A histidine on a helix of the target, a DUF1330 domain-containing protein from a Marinimicrobia bacterium, lies amid the aromatic side chains of the nanobody bound to it. The complexes and binding effects described here are all predicted by computation, and none has been measured.

Target sequence: MFNSTSNFNTIKSYGQQMGKFKKAILFKLLMVNAKRSKNNMNDKDSIYMLNALWFKPKDGHDKYKQYMKSVSPLLKKYGGRMHSDLYVPQDAIIGEFDADMIFFIEWPDWPTFMNFANDPDYEPVRQLREDAITKSLLIRCAKM

Starting nanobody: EVQLVESGGGLVQAGGSLRLSCVASGIISRNTWMAWYRQPPGNERDWVATIAGRKIKYADSVKGRFTVSRDNAKNTLYLQMNSLEPEDTATYYCWDFTDDIWGQGTLVTVSS

The two are predicted to dock like this:
Amino acid sequence: MFNSTSNFNTIKSYGQQMGKFKKAILFKLLMVNAKRSKNNMNDKDSIYMLNALWFKPKDGHDKYKQYMKSVSPLLKKYGGRMHSDLYVPQDAIIGEFDADMIFFIEWPDWPTFMNFANDPDYEPVRQLREDAITKSLLIRCAKM
Amino acid sequence: EVQLVESGGGLVQAGGSLRLSCVASGIISRNTWMAWYRQPPGNERDWVATIAGRKIKYADSVKGRFTVSRDNAKNTLYLQMNSLEPEDTATYYCWDFTDDIWGQGTLVTVSS
């Protein structure tokens, strides 16, 4: 009966059905929607983006290193910086978590992160990231 | 400033074994990702194995025959290669994620 009730429902359904291609499209669409609603959130506090990455076996970690080098000037332009060291999860003692690498990046605020993510200069480096990983989590965190 | 130097390559008969070493000449993180790659003559560089802390991964073509280990006290990464096949003929390189550096390579030739 109802095909769609909101853009968010449509975005979520689309992203879940097409694997890696949907993930890239969903990320782009989520960034557009987040930009539209930035004034409706408490966005002026620093945010901490948890990155969890699963690398492609053959050359994913090498390509991700290339990505890190290539994106570094853009990250610096928007005040992004490593909030943590790089960590390699060894064992999940309780629960299930088998990511290859985790780290946090601090951003001055949410609108600044969104401007970074939507900067045209990011487009050339996006493919490097997509070529490097099979799966990732990007999680917005607030510091207690 | 870190440099990586591979050694231990040479000529070996099929079915034989070799142990490669990769010595770091500077301070590296104890748990940084290091990897072995190989480049067969006239071909692209192929991934062989990766080690990060206690986590080790192998390419399917070498799993069960090759073993990676690391001696952090000696800043040395090892590749033990057993049951060598002519298809294992290549220049073997080590790589370090943190500094994004490659060694010069060491040639392994496996003859019939």

Residues are numbered sequentially along each chain, without an antibody numbering scheme. The histidine, target H61, meets binder W33 in CDR1, Y37 in the framework, and W95 and F97 in CDR3. CDR3 also lies against target K65, M68 and K69, while CDR2 reaches target V88, Q90 and D100. Each round mutates the binder's parent sequence, the best design so far.

## Round 1: Position 53

G53->S is predicted to be tolerated, with little change in binding. The CDR2 glycine only grazes target Q90, whereas serine hydrogen-bonds to it. Binder W33 and K55 also gain hydrogen bonds, but W33 loses packing on target F55 and M101. The gains and losses may cancel, and the parent sequence keeps glycine.

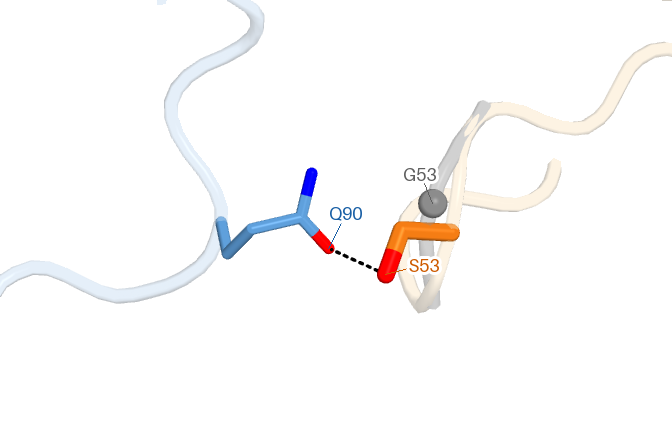
G53->S beside target Q90, with the old side chain in gray, the new one in orange and target residues in blue. These views use one predicted model apiece and draw its polar contacts as dashes; the discussion ignores those that don't recur across predictions.

## Round 2: Position 52

With A52->H, computed binding goes down sharply. This CDR2 alanine packs against target V88 while its backbone hydrogen-bonds to Q90. The variant cannot be placed reliably on the target, plausibly because an imidazole ring does not fit where a methyl group sits. Alanine stays.

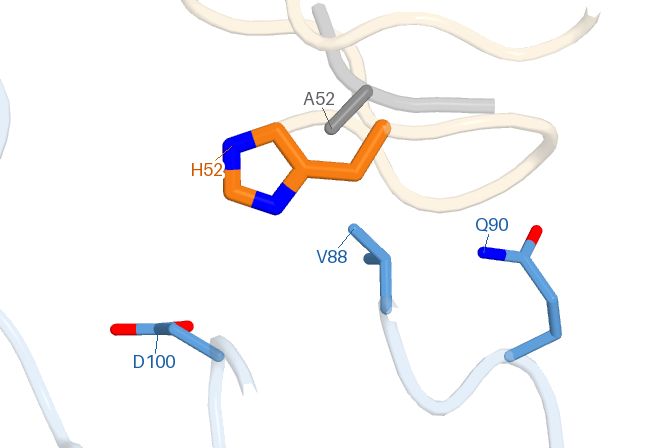
A52->H with target V88, Q90 and D100.

## Round 3: Position 98

T98->D is computed to be favorable and enters the parent sequence. Both residues hydrogen-bond through the CDR3 backbone to target K65, so the direct contact does not explain the gain. An added negative charge may suit the helix bearing K65 and K69, although no new salt bridge appears there.

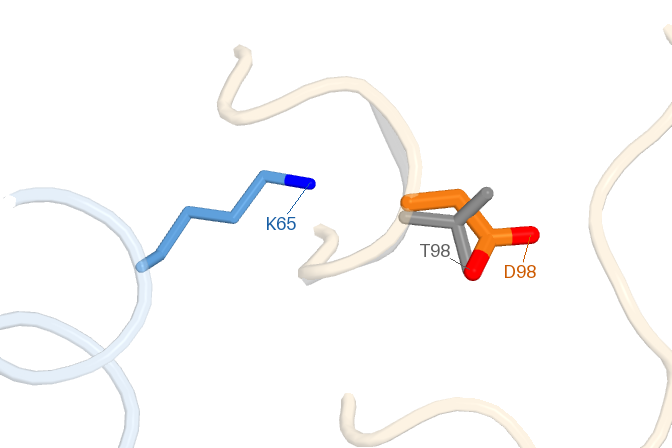
T98->D beside target K65.

## Round 4: Position 97

F97->Q is expected to reduce affinity. In the parent sequence, this CDR3 ring packs against target H61, K65, M68, L86 and M101. Glutamine keeps only the backbone hydrogen bond to K65, and binder W95 also loses its packing on H61. New hydrogen bonds elsewhere apparently cannot replace a ring that covers methionine and leucine side chains, so phenylalanine is retained.

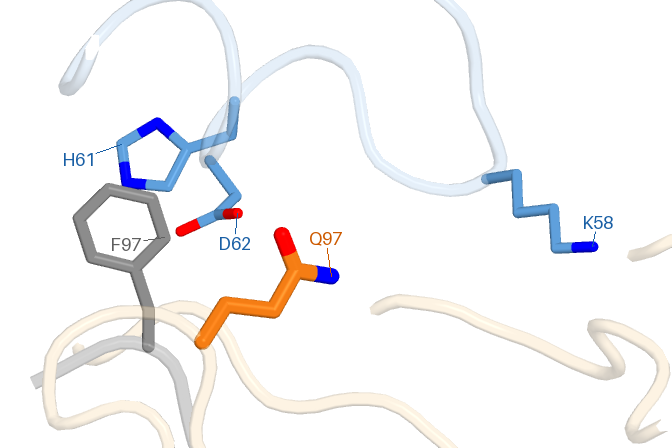
F97->Q with target K58, H61 and D62, the old binder laid onto the new pose.

## Round 5: Positions 35, 50 and 55

The calculation disfavors A35->L/T50->W/K55->T, and the set is dropped. Leucine in CDR1 makes a new contact with target H61, while the CDR2 tryptophan packs on V88 instead of H61, which threonine touched. Binder K55 had packed on V88, hydrogen-bonded to the target backbone at P89, D98 and A99, and formed a salt bridge with D100. The shorter, neutral T55 bonds only to Q90. Losing the lysine's reach and charge could be costly, but no single mutation can be blamed.

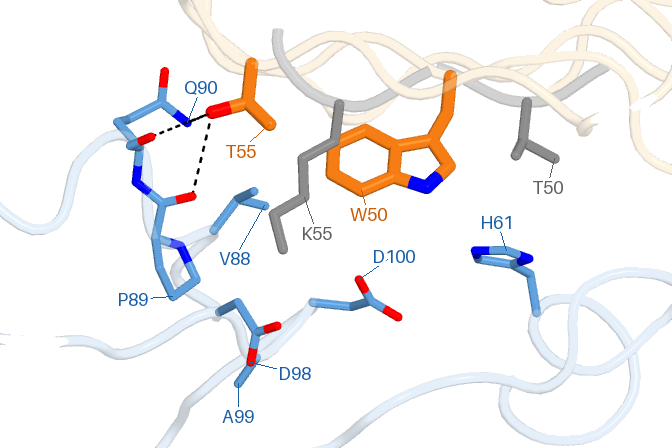
K55->T and T50->W with target H61, V88, P89, Q90, D98, A99 and D100.

## Round 6: Positions 53, 57 and 100

G53->S/K57->P/D100->L is predicted to be severely damaging and is discarded. No dependable binding arrangement emerges. Proline removes the CDR2 lysine that pairs with target D100 and restricts the backbone. Leucine removes the binder's own D100, in CDR3, which pairs with target K69 despite lying near the like-charged D62. Since the serine was tolerated earlier, the other mutations are the likelier causes, though their effects cannot be separated.

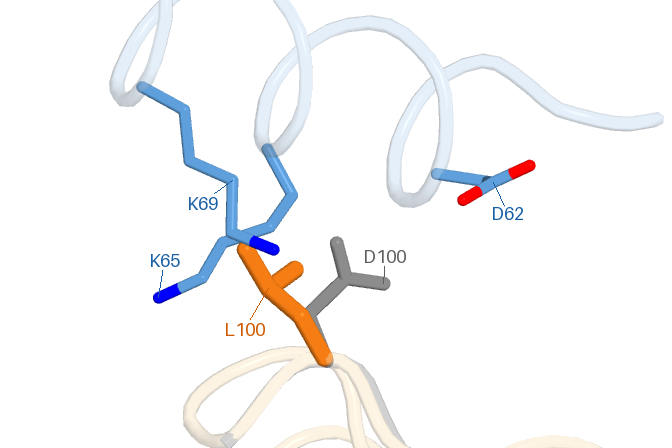
Binder D100->L with target D62, K65 and K69, the variant laid onto the earlier design's pose.

## Round 7: Position 57

Computed binding goes up with K57->R, which joins D98 in the parent sequence. Arginine preserves the salt bridge to target D100 and adds packing against target P57. Its broad, flat guanidinium group probably helps by offering more contact surface with the same charge.

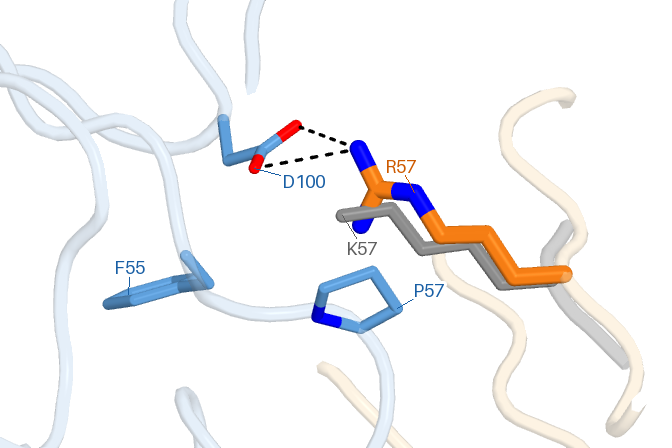
Binder K57->R with target F55, P57 and D100.

## Round 8: Position 31

N31->L is computed to be unfavorable and is set aside. The CDR1 asparagine brushes target V88, and leucine makes no persistent contact. Binder T32 now packs on V88, while A52 loses that contact, T50 leaves target H61, and W33 loses its hydrogen bond to the backbone of target D100. The effect thus seems indirect, arising from a shift in how the loops sit.

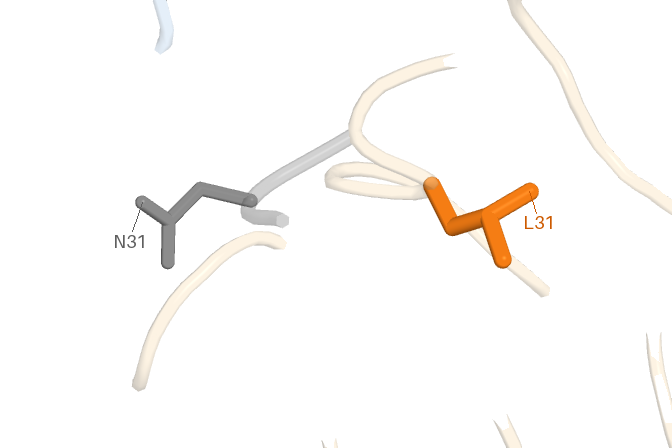
N31->L, with the old binder laid onto the new pose and no target residue close enough to draw.

## Round 9: Position 32

T32->I is strongly disfavored by the calculation, so threonine remains. Isoleucine packs on target V88, where the CDR1 threonine had no lasting contact. However, binder W33, T50 and A52 suffer the same losses as in round 8. A new hydrophobic contact may come at its neighbors' expense, though the contacts do not explain why this penalty is so much larger.

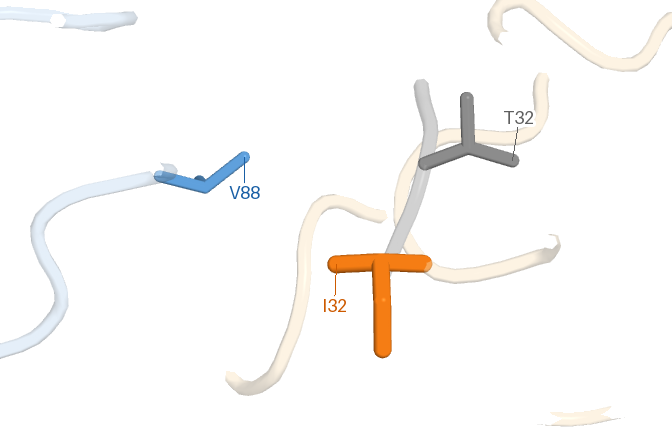
T32->I beside target V88.

## Round 10: Position 57

R57->D is expected to reduce affinity greatly, and the parent sequence keeps arginine. The mutation replaces the positive partner of target D100 with a shorter, negative side chain, and the variant has no credible docked position. Repulsion between carboxylates is the natural inference, consistent with both lysine and arginine forming a salt bridge here.

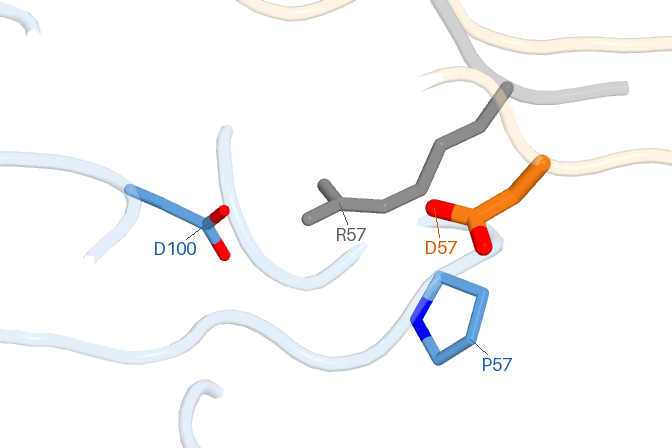
Binder R57->D with target P57 and D100.

## Round 11: Positions 33, 54 and 99

For W33->I/R54->N/D99->L, computed binding goes down, and the parent sequence stands. Isoleucine retains packing on target H61 and V88 but lacks the tryptophan's contacts with F55 and D100. In CDR2, asparagine keeps the backbone hydrogen bond to target Q90 and gives up the salt bridge to D91. Binder K55 also loses its salt bridge to target D100. Neither residue at CDR3 position 99 touches the target consistently, and the cost cannot be assigned to one mutation.

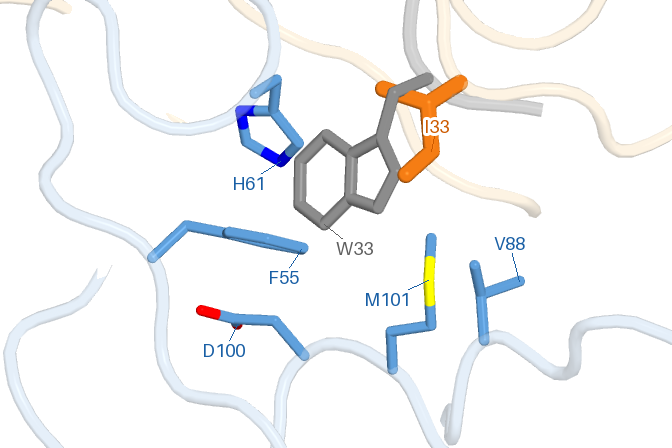
W33->I with target F55, H61, V88, D100 and M101.

## Round 12: Position 33

W33->F is predicted to be damaging and is not adopted. Phenylalanine still packs on target F55, H61 and D100, and trades V88 for M101. It has no indole NH to donate a hydrogen bond to the backbone of target D100, and binder K55 again loses its salt bridge. In this setting, an aromatic ring alone seems insufficient to replace tryptophan.

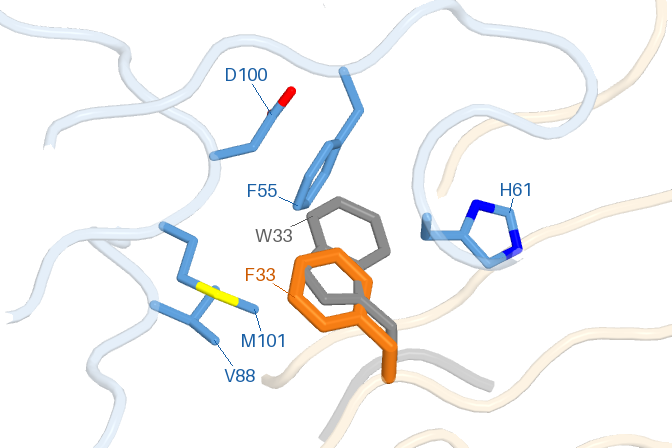
W33->F with target F55, H61, V88, D100 and M101.

## Round 13: Position 30

R30->K leaves computed binding essentially unchanged, and arginine stays. Neither side chain engages the target steadily from this CDR1 position, and the charge is conserved, which probably accounts for the indifference.

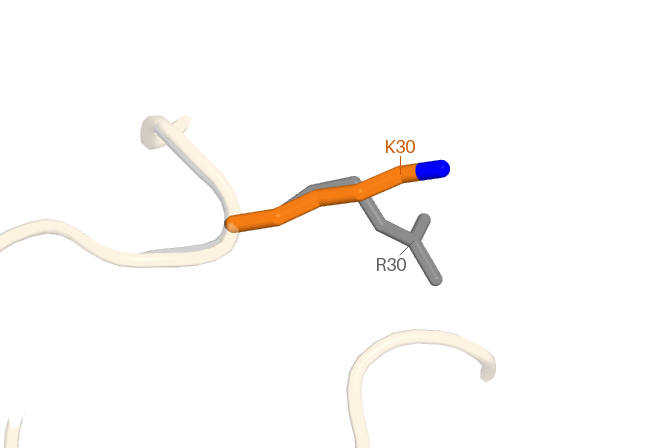
R30->K, with no target residue near enough to draw.

## Round 14: Positions 31, 33 and 54

N31->L/W33->I/R54->N is predicted to be advantageous and becomes the parent sequence. As in round 11, I33 packs on target H61 and V88, and N54 keeps the backbone bond to Q90 without the salt bridge to D91. L31 makes no stable contact, but binder T32 takes over from A52 against V88.

The leucine was unfavorable alone, and the other two mutations were unfavorable alongside D99->L. Perhaps the smaller residue at 33 accommodates a loop shift caused by L31, or perhaps L99 caused the earlier loss. The contacts do not settle this, so the credit belongs to the combination.

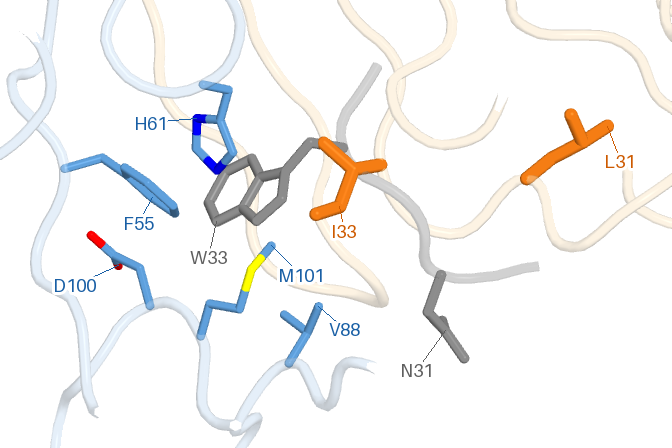
W33->I and N31->L with target F55, H61, V88, D100 and M101.

## Round 15: Positions 53, 55 and 57

G53->D/K55->R/R57->N is computed to be highly unfavorable and is not kept. The variant has no well-defined placement on the target. Asparagine removes the positive charge facing target D100, aspartate adds a negative one near Q90, and arginine replaces the lysine bonded to the backbone of P89. Lost charge pairing would agree with rounds 6 and 10, but any of these CDR2 mutations could contribute.

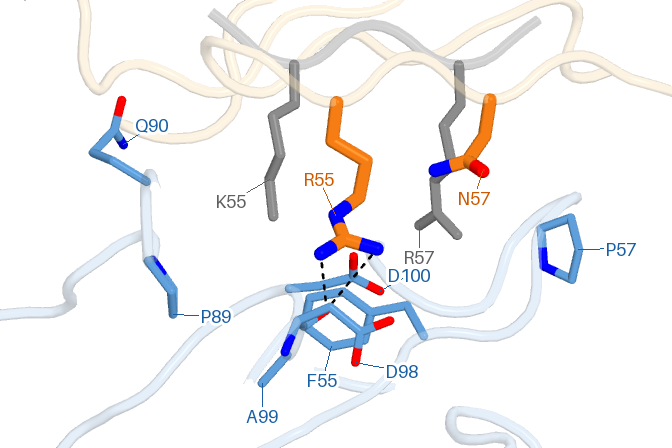
Binder K55->R and R57->N with target F55, P57, P89, Q90, D98, A99 and D100.

## What the predictions favor

The best design is that of round 14, carrying N31->L/W33->I/R54->N/K57->R/T98->D. Its predicted binding is far better than that of the starting nanobody, with moderate confidence in the modeled interface.

Final nanobody: EVQLVESGGGLVQAGGSLRLSCVASGIISRLTIMAWYRQPPGNERDWVATIAGNKIRYADSVKGRFTVSRDNAKNTLYLQMNSLEPEDTATYYCWDFDDDIWGQGTLVTVSS

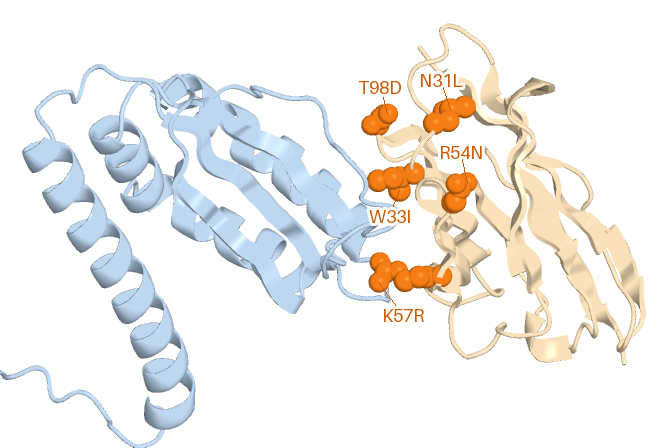
The final complex, with the target in pale blue, the binder in pale orange and side chains that differ from the start as orange spheres.

The predictions favor nonpolar packing around target H61, K65, M68 and M101, supplied by binder F97 with W95 beside it. Binder position 33 covers target H61 and V88: tryptophan is preferred to phenylalanine, while isoleucine is favored in company with L31 and N54. Beside target Q90, binder position 52 suits a small side chain, the backbone at 52 and 54 supplies hydrogen bonds, and K55 reaches the backbone of target P89.

Charges follow the local surface. Target D100 calls for a positive residue at binder position 57, preferably arginine. The target helix bearing K65 and K69 suits aspartate at binder position 98, alongside binder D100. In the final model, binder D46 and R30 also pair with target K58 and D85, although neither pairing is shown to be necessary.

The calculations argue against bulk at binder position 52, isoleucine at 32, a polar replacement for F97, and loss of the positive charge at 57. They also caution that an extra contact need not raise predicted affinity, and that a mutation's effect can depend on those accompanying it.